The target was an L,D-TPase catalytic domain-containing protein from Sphingomonas.

Target sequence: MAFGDFAWDETGVPAGPIWMRVDLSRQILSVFRGEDEIGTSVILYGQDATPTPTGNFPIRGLETNHRSRNYDAMMPYTLWLTADGVAIHGSNVQQGLATHGCIGVPLAFAQKLFAVAKRGDVVSVVP

Starting nanobody (residues in both chains are numbered sequentially): QVQLQESGGGLVQPGGSLRLSCAASGFTGDWVLLSWVRQAPGEGREWVSTIYPNVGKIYYADSVEGRFTIARDNVKNTLYLLMDSLKSDDTAVYYCARIVVLPGRRPVTYWGQGTQVTVSS

Folding the sequences together gives this model.
């Protein structure tokens, strides 16, 4: 399974708020509306000294394009999960190797997710 | 093991009020979301309201916003739907649903048996 692979299909899915599951061991992020999966992506995440935290995290904020001062890099379509800077954001191959706790998804997937996500929607990160 | 039981349904006149309850048993972990869903005769299921328990974010369907209030009591492990200004279109079986996410497993949705709400003139 290669980074950049994703699927997105909301056809026939009843209305409702979204939520997400991030499966770190399988490196998959799933977007749900109720019990229906409407999006699925391969992810990159932090496995080193700054591991991606597990638990249930509300989206604290949304930022169309964030500049990371610590890594001098752009973080498109950022969904903030923690106060200390863990986020889901768009990424590409060269940026994906620098995740320090953040969850990187393909840019096109990040854009679709950003369009439907709202502050307070829950991201459930499991090991 | 996990059981969800709705109660509080009944027959009510238009403009009336009801309070639905959904008590949960057999589970002590964290729910990802708690929802009310309804199904009128001959219709598909319609989402009504959701609360994200860890953060308290609440959503309502447009058809019920301003009239219904979702709430919960963590001590009693009970979800409520307070329904005001009921209309005939609100007639349906109301189900509570709860979702949990587990490591290494697909998400699991638990459903109650439903409680009938009938709004008749």
């Amino acid at each position: 399974m290669a980074f950049g692979d994703f699927a997105w299909d909301e056809t026939g899915v009843p209305a409702g708020p979204i939520w997400m599951r991030v499966d770190l061991s399988r490196q998959i992020l799933s977007v749900f509306r109720g019990e229906d999966e409407i999006g699925t992506s391969v992810i990159l995440y932090g496995q080193d000294a700054t591991p991606t935290p597990t638990g249930n995290f509300p989206i604290r904020g949304l930022e169309t394009n964030h500049r990371s001062r610590n890594y001098d890099a752009m973080m498109p379509y950022t969904l903030w999960l923690t106060a200390d800077g863990v986020a889901i954001h768009g990424s590409n191959v060269q940026q994906g190797l620098a995740t320090h706790g953040c969850i990187g998804v393909p840019l096109a997937f990040a854009q679709k997710l950003f369009a439907v996500a709202k502050r307070g929607d829950v991201v459930s990160v499991v090991p | 093991q996990v059981q969800l039981q709705e109660s509080g349904g009944g027959l009510v006149q238009p403009g009336g009020s009801l309070r639905l309850s959904c008590a949960a048993s057999g589970f002590t972990g964290d729910w990802v979301l708690l929802s009310w869903v309804r199904q009128a005769p001959g219709e598909g299921r319609e989402w009504v309201s959701t609360i994200y328990p860890n953060v308290g974010k609440i959503y309502y369907a447009d058809s019920v916003e301003g009239r219904f209030t979702i709430a919960r009591d963590n001590v009693k492990n009970t979800l409520y739907l307070l329904m005001d200004s009921l209309k005939s279109d609100d007639t349906a079986v109301y189900y509570c649903a709860r979702i949990v996410v587990l490591p290494g497993r697909r998400p699991v949705t638990y459903w109650g048996q439903g409680t009938q709400v009938t709004v008749s003139s």

Every structure and binding outcome described here was computed, not measured.

The first variant, V32T+V55Y, was predicted to be very harmful to binding. In the starting binder, V32 of CDR1 rested against the target's W19 and V122, and V55 of CDR2 against its P58. The variant could not be placed reliably on the target, so neither the added polarity at 32 nor the added bulk at 55 could be singled out. The starting design remained the incumbent, the best design so far and the base for the next variant.

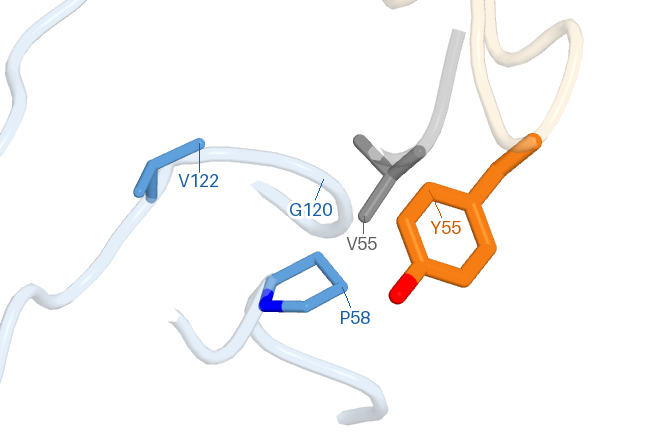
V55Y is shown near target P58, G120 and V122, with the old side chain gray, the new one orange and the target's residues blue. Here and below, any dashes link polar atoms that lie close in one sampled model; the description keeps to bonds found in a majority of the models.

In CDR3, V101N made the binder's predicted binding far better. Valine had lain against the target's W19, R21 and S124. Asparagine kept those contacts and added hydrogen bonds to R21 and S124, which suggested that its amide satisfied polar groups that valine could only cover. This variant became the incumbent.

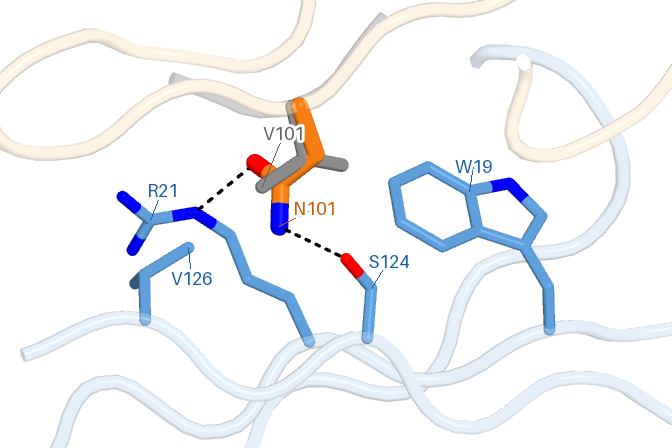
V101N is shown with target W19, R21, S124 and V126.

The Y52F substitution in CDR2 enhanced predicted affinity. Tyrosine had touched target P17, D121 and V122 and hydrogen-bonded to the backbone of I18; phenylalanine gave up that bond and sat against P17, W19 and V122. This largely nonpolar patch may have suited a ring with no hydroxyl to accommodate. Elsewhere, binder V55 reached target N56, binder I99 traded target G34 for E35, and binder R106 formed a salt bridge with target E37. Y52F was carried forward with V101N.

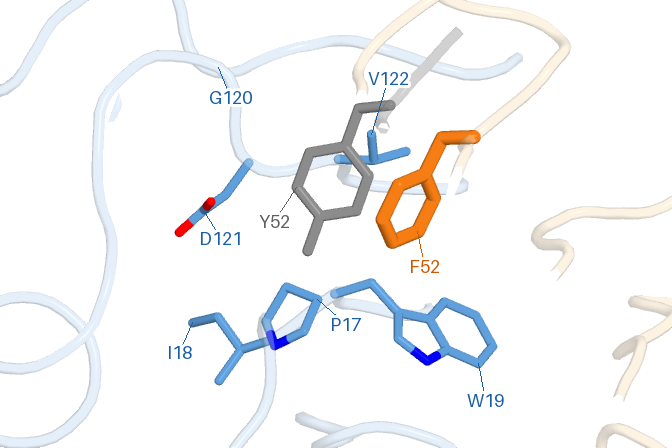
Y52F is shown among target P17, I18, W19, D121 and V122.

With V108Q in CDR3, the binder was predicted to hold the target about as before. Neither valine nor glutamine made a lasting contact there, which probably explained the indifference. Binder V55 gained a contact with target V122, but the incumbent stayed.

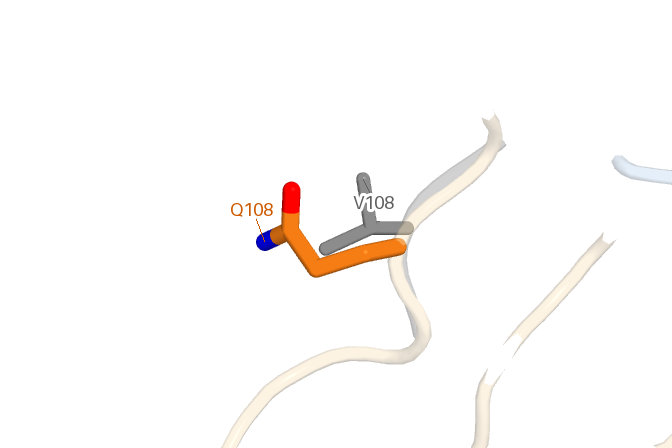
V108Q is shown with no target residue near enough to draw.

For predicted binding, L33G+F52M was very harmful. Glycine removed the CDR1 side chain that had leaned on target W19, while methionine at 52 kept target W19 and V122 but lost P17. Both mutations thinned the nonpolar packing, though this variant alone could not apportion the damage. Neither was kept.

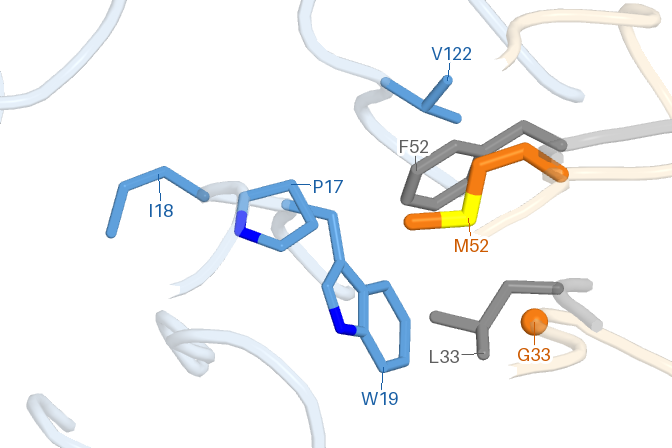
L33G+F52M is shown with target P17, I18, W19 and V122.

N54S, in CDR2, made the binder engage the target much the same in the prediction. Serine lay against target N56 just as asparagine had, so the smaller polar side chain seemed sufficient for that contact. The incumbent was unchanged.

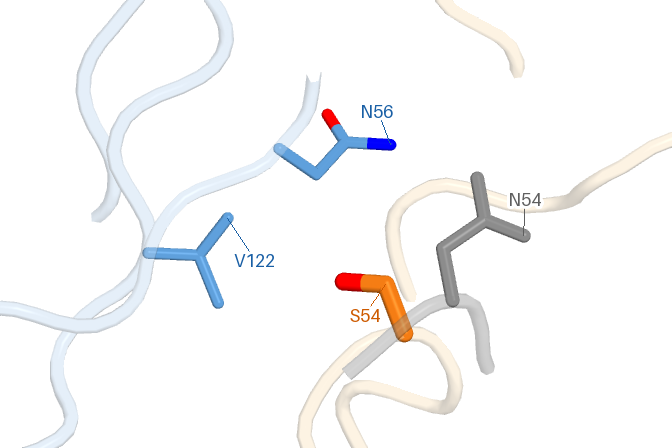
N54S is shown beside target N56 and V122.

The L33V+F52E substitutions greatly reduced predicted affinity. In the incumbent, L33 met target W19, and F52 met target P17, W19 and V122; the variant gave no dependable bound arrangement to compare. Placing a carboxylate on that nonpolar patch was plausibly costly, but the shorter side chain at 33 could also have contributed. The pair was dropped.

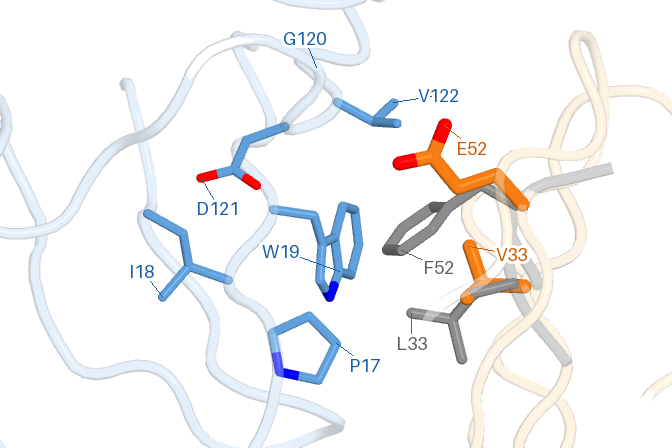
L33V+F52E is laid onto the earlier design's pose, near target P17, W19, D121 and V122.

Once L33F was introduced, the binder was predicted to bind more loosely. Phenylalanine still touched target W19, as leucine had, but binder I99 lost its contact with target E35. The larger, flatter side chain may have disturbed nearby packing, implying that shape mattered here as well as hydrophobicity. Leucine stayed.

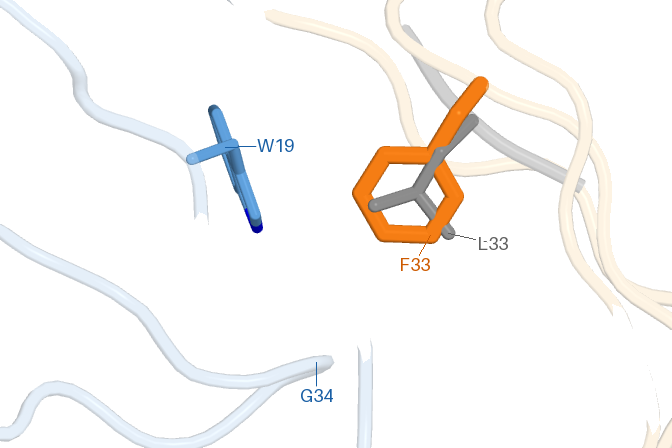
L33F is shown with target W19 and G34.

L33D+P103M was very harmful to modelled binding. Binder L33 had contacted target W19, and P103 in CDR3 had contacted target P127, but no trustworthy complex emerged for the variant. A charge beside the tryptophan and the loss of proline's constraint on the loop were both possible causes. The incumbent stood.

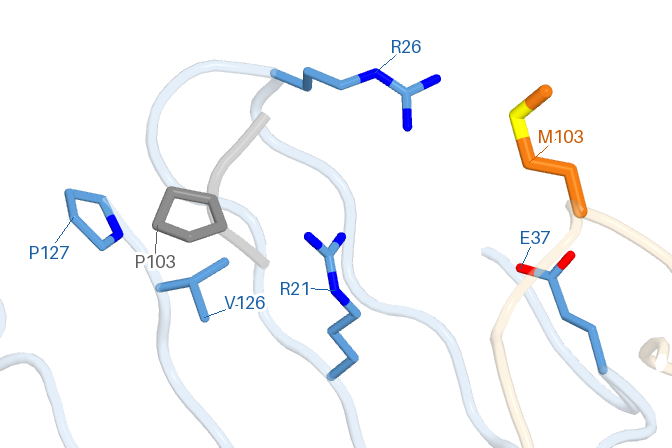
P103M is shown with the variant laid onto the earlier design's pose, near target R21, R26, E37, V126 and P127.

The CDR2 pair N54L+K57N left the binder's predicted binding about where it was. Leucine took over the contact with target N56. At 57, lysine's packing against target G120 gave way to a hydrogen bond from asparagine to that residue's backbone. Both positions appeared tolerant, although opposing effects could have cancelled, and neither mutation was retained.

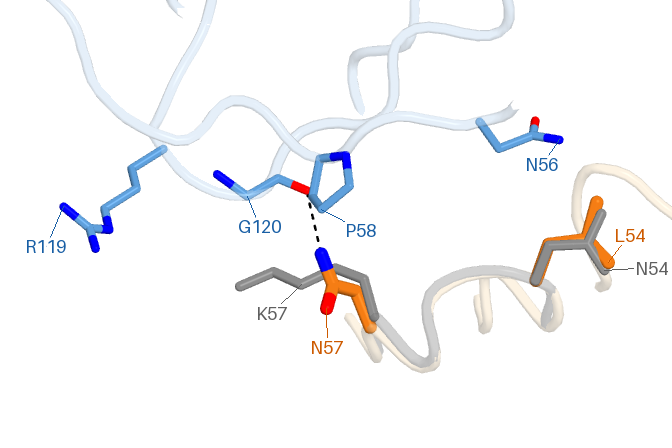
N54L+K57N is shown with target N56, P58, R119 and G120.

The F52M substitution on its own sharply reduced predicted affinity. As before, methionine reached target W19 and V122 but not P17. A flexible chain apparently could not replace the broad, rigid face of an aromatic ring. This mutation was therefore enough to cause a large loss without L33G, whose own cost remained unknown. F52 stayed.

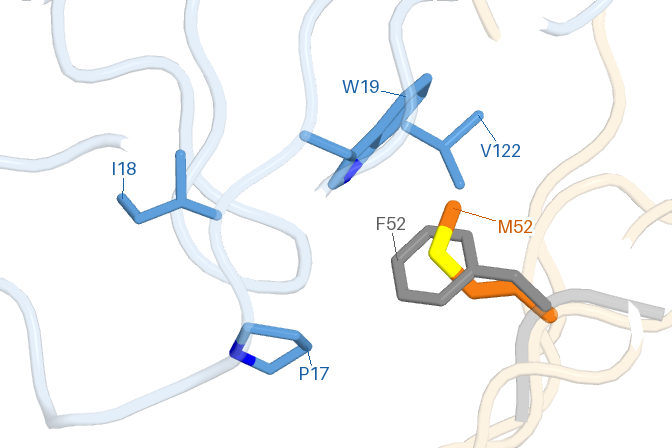
F52M is shown with target P17, I18, W19 and V122.

With K57N+I99N in place, the binder was expected to bind far more loosely. N57 again hydrogen-bonded to the backbone of target G120. In CDR3, N99 kept isoleucine's contact with target W19 but lost E35, and binder P107 came away from W19. Because K57N had been tolerated in another pair, suspicion fell on the polar replacement at 99, though it was not tested alone. Both were discarded.

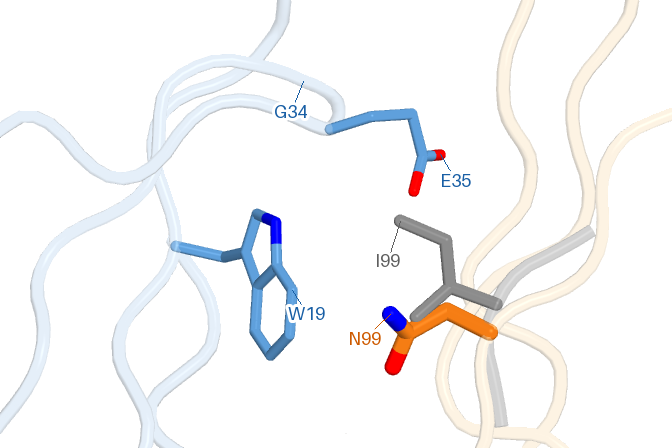
I99N is shown with target W19, G34 and E35.

For computed binding, F52T was very harmful. The binder shifted on the target, and threonine met target T40 instead of P17, W19 and V122. Binder N54 and V55 both lost target N56, and V55 also lost P58. The ring had probably helped seat CDR2 as a whole, a job too large for a small polar side chain. The incumbent was retained.

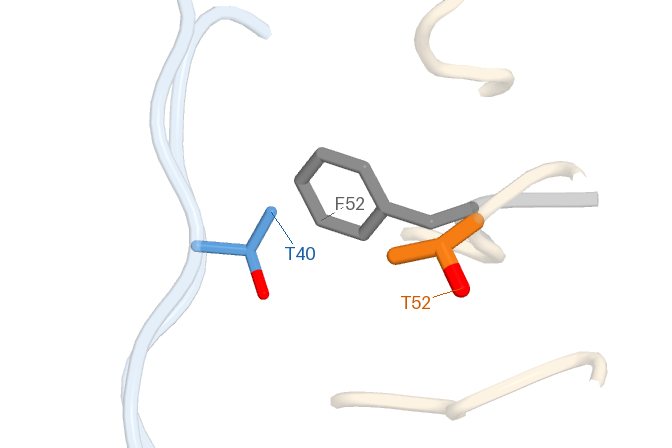
F52T is shown near target T40, with the old binder laid onto the new pose.

T109R, in CDR3, made the binder's predicted binding far worse. Threonine had touched and hydrogen-bonded to target E35. Arginine still touched E35, bonded to its backbone and formed a salt bridge with target D36, while binder S35 gained a hydrogen bond to E35. These gains did not explain the result. Binder P107 did lose target W19, perhaps a greater cost than the new polar contacts could repay. Threonine was kept.

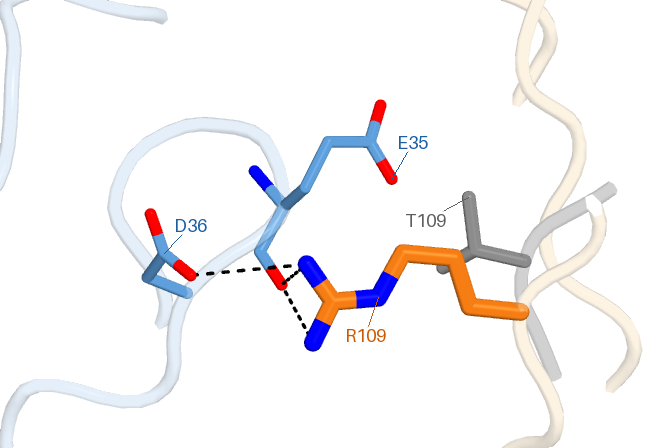
T109R is shown beside target E35 and D36.

The V32L+N54D substitutions enhanced predicted affinity. In CDR1, leucine maintained valine's contact with target W19; in CDR2, aspartate stayed against target N56 and added a hydrogen bond to it. The longer leucine may have fitted the tryptophan more snugly, and a carboxylate is a good acceptor for an amide, but neither mutation could be credited separately. Both entered the incumbent.

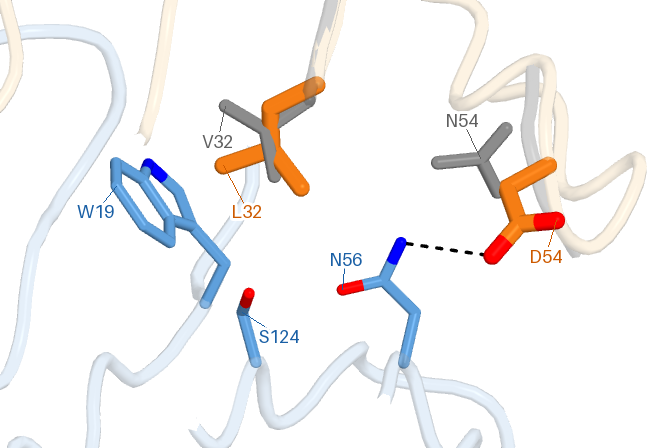
V32L+N54D is shown with target W19, N56 and S124.

Carrying G104Y in CDR3, the binder was modelled as binding about as before. Glycine's backbone hydrogen bond to target R26 was replaced by tyrosine's contact with target P127. The exchange seemed roughly even, and the incumbent kept its glycine.

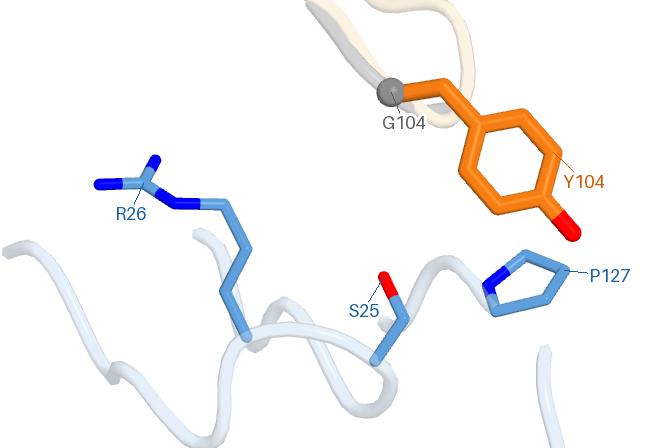
G104Y is shown with target S25, R26 and P127.

L32Y was very harmful to predicted binding. Leucine had rested on target W19, whereas tyrosine found no stable partner on the target. Binder Y59 gained a hydrogen bond to the backbone of target G120, evidently too little to compensate. The tyrosine ring was probably too bulky for a space that accepted valine and leucine, and L32 stayed.

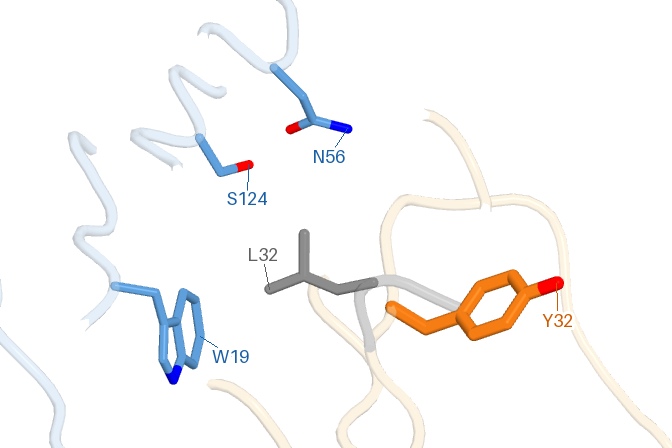
L32Y is shown with target W19, N56 and S124.

Y59W, in CDR2, made no clear difference to the binder's predicted binding. Tryptophan preserved the contact with target P17 and added one with G120, but gave up tyrosine's hydrogen bond to D121. Binder I99 also lost target E35. Broader packing may have offset those losses; the mutation was not adopted.

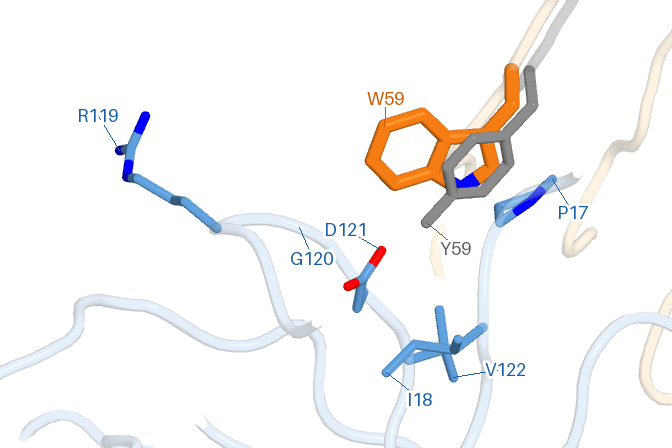
Y59W is shown among target P17, I18, R119, G120, D121 and V122.

The best design overall was V32L+Y52F+N54D+V101N. It was predicted to bind far better than the starting nanobody, and its interface was modelled with confidence.

Final sequence: QVQLQESGGGLVQPGGSLRLSCAASGFTGDWLLLSWVRQAPGEGREWVSTIFPDVGKIYYADSVEGRFTIARDNVKNTLYLLMDSLKSDDTAVYYCARIVNLPGRRPVTYWGQGTQVTVSS

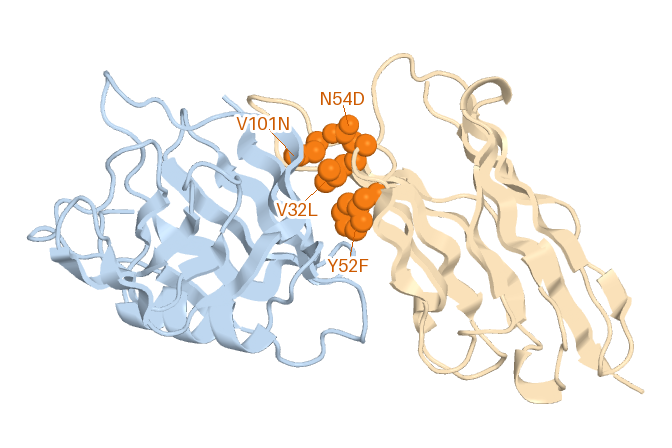
The whole final complex is shown with the target pale blue, the binder pale orange and the side chains of V32L+Y52F+N54D+V101N as orange spheres.

Taken together, the predictions favored a binder that surrounded target W19 with well-fitted nonpolar side chains, supplied by L32, L33, F52, I99 and P107. Binder position 52, which also met target V122, called for an aromatic ring, with phenylalanine ahead of tyrosine. Positions 32 and 33 suited medium-sized aliphatic residues, and isoleucine appeared worth keeping at 99, on the evidence of a paired mutation. Beside this core, binder W47, T50 and Y59 covered target P17.

Around that packing, the predictions favored short polar side chains with a partner in reach. The clearest case was binder N101, which bonded to target R21 and S124; binder D54 opposite target N56 was supported only together with L32. The CDR3 backbone also bonded to target R21 and R26, and binder R106 paired with target E37. Binder positions 54, 57, 59, 104 and 108 each accepted some change with little predicted effect.

The changes to avoid, by these predictions, were removing the ring at binder position 52, putting a bulky aromatic at 32 or 33, and placing arginine at 109. Pairs that brought polar or charged residues into the cluster at 32, 33, 52 and 99 also fared badly. Extra hydrogen bonds or a salt bridge did not rescue variants in which binder position 32 or 107 lost its hold on target W19.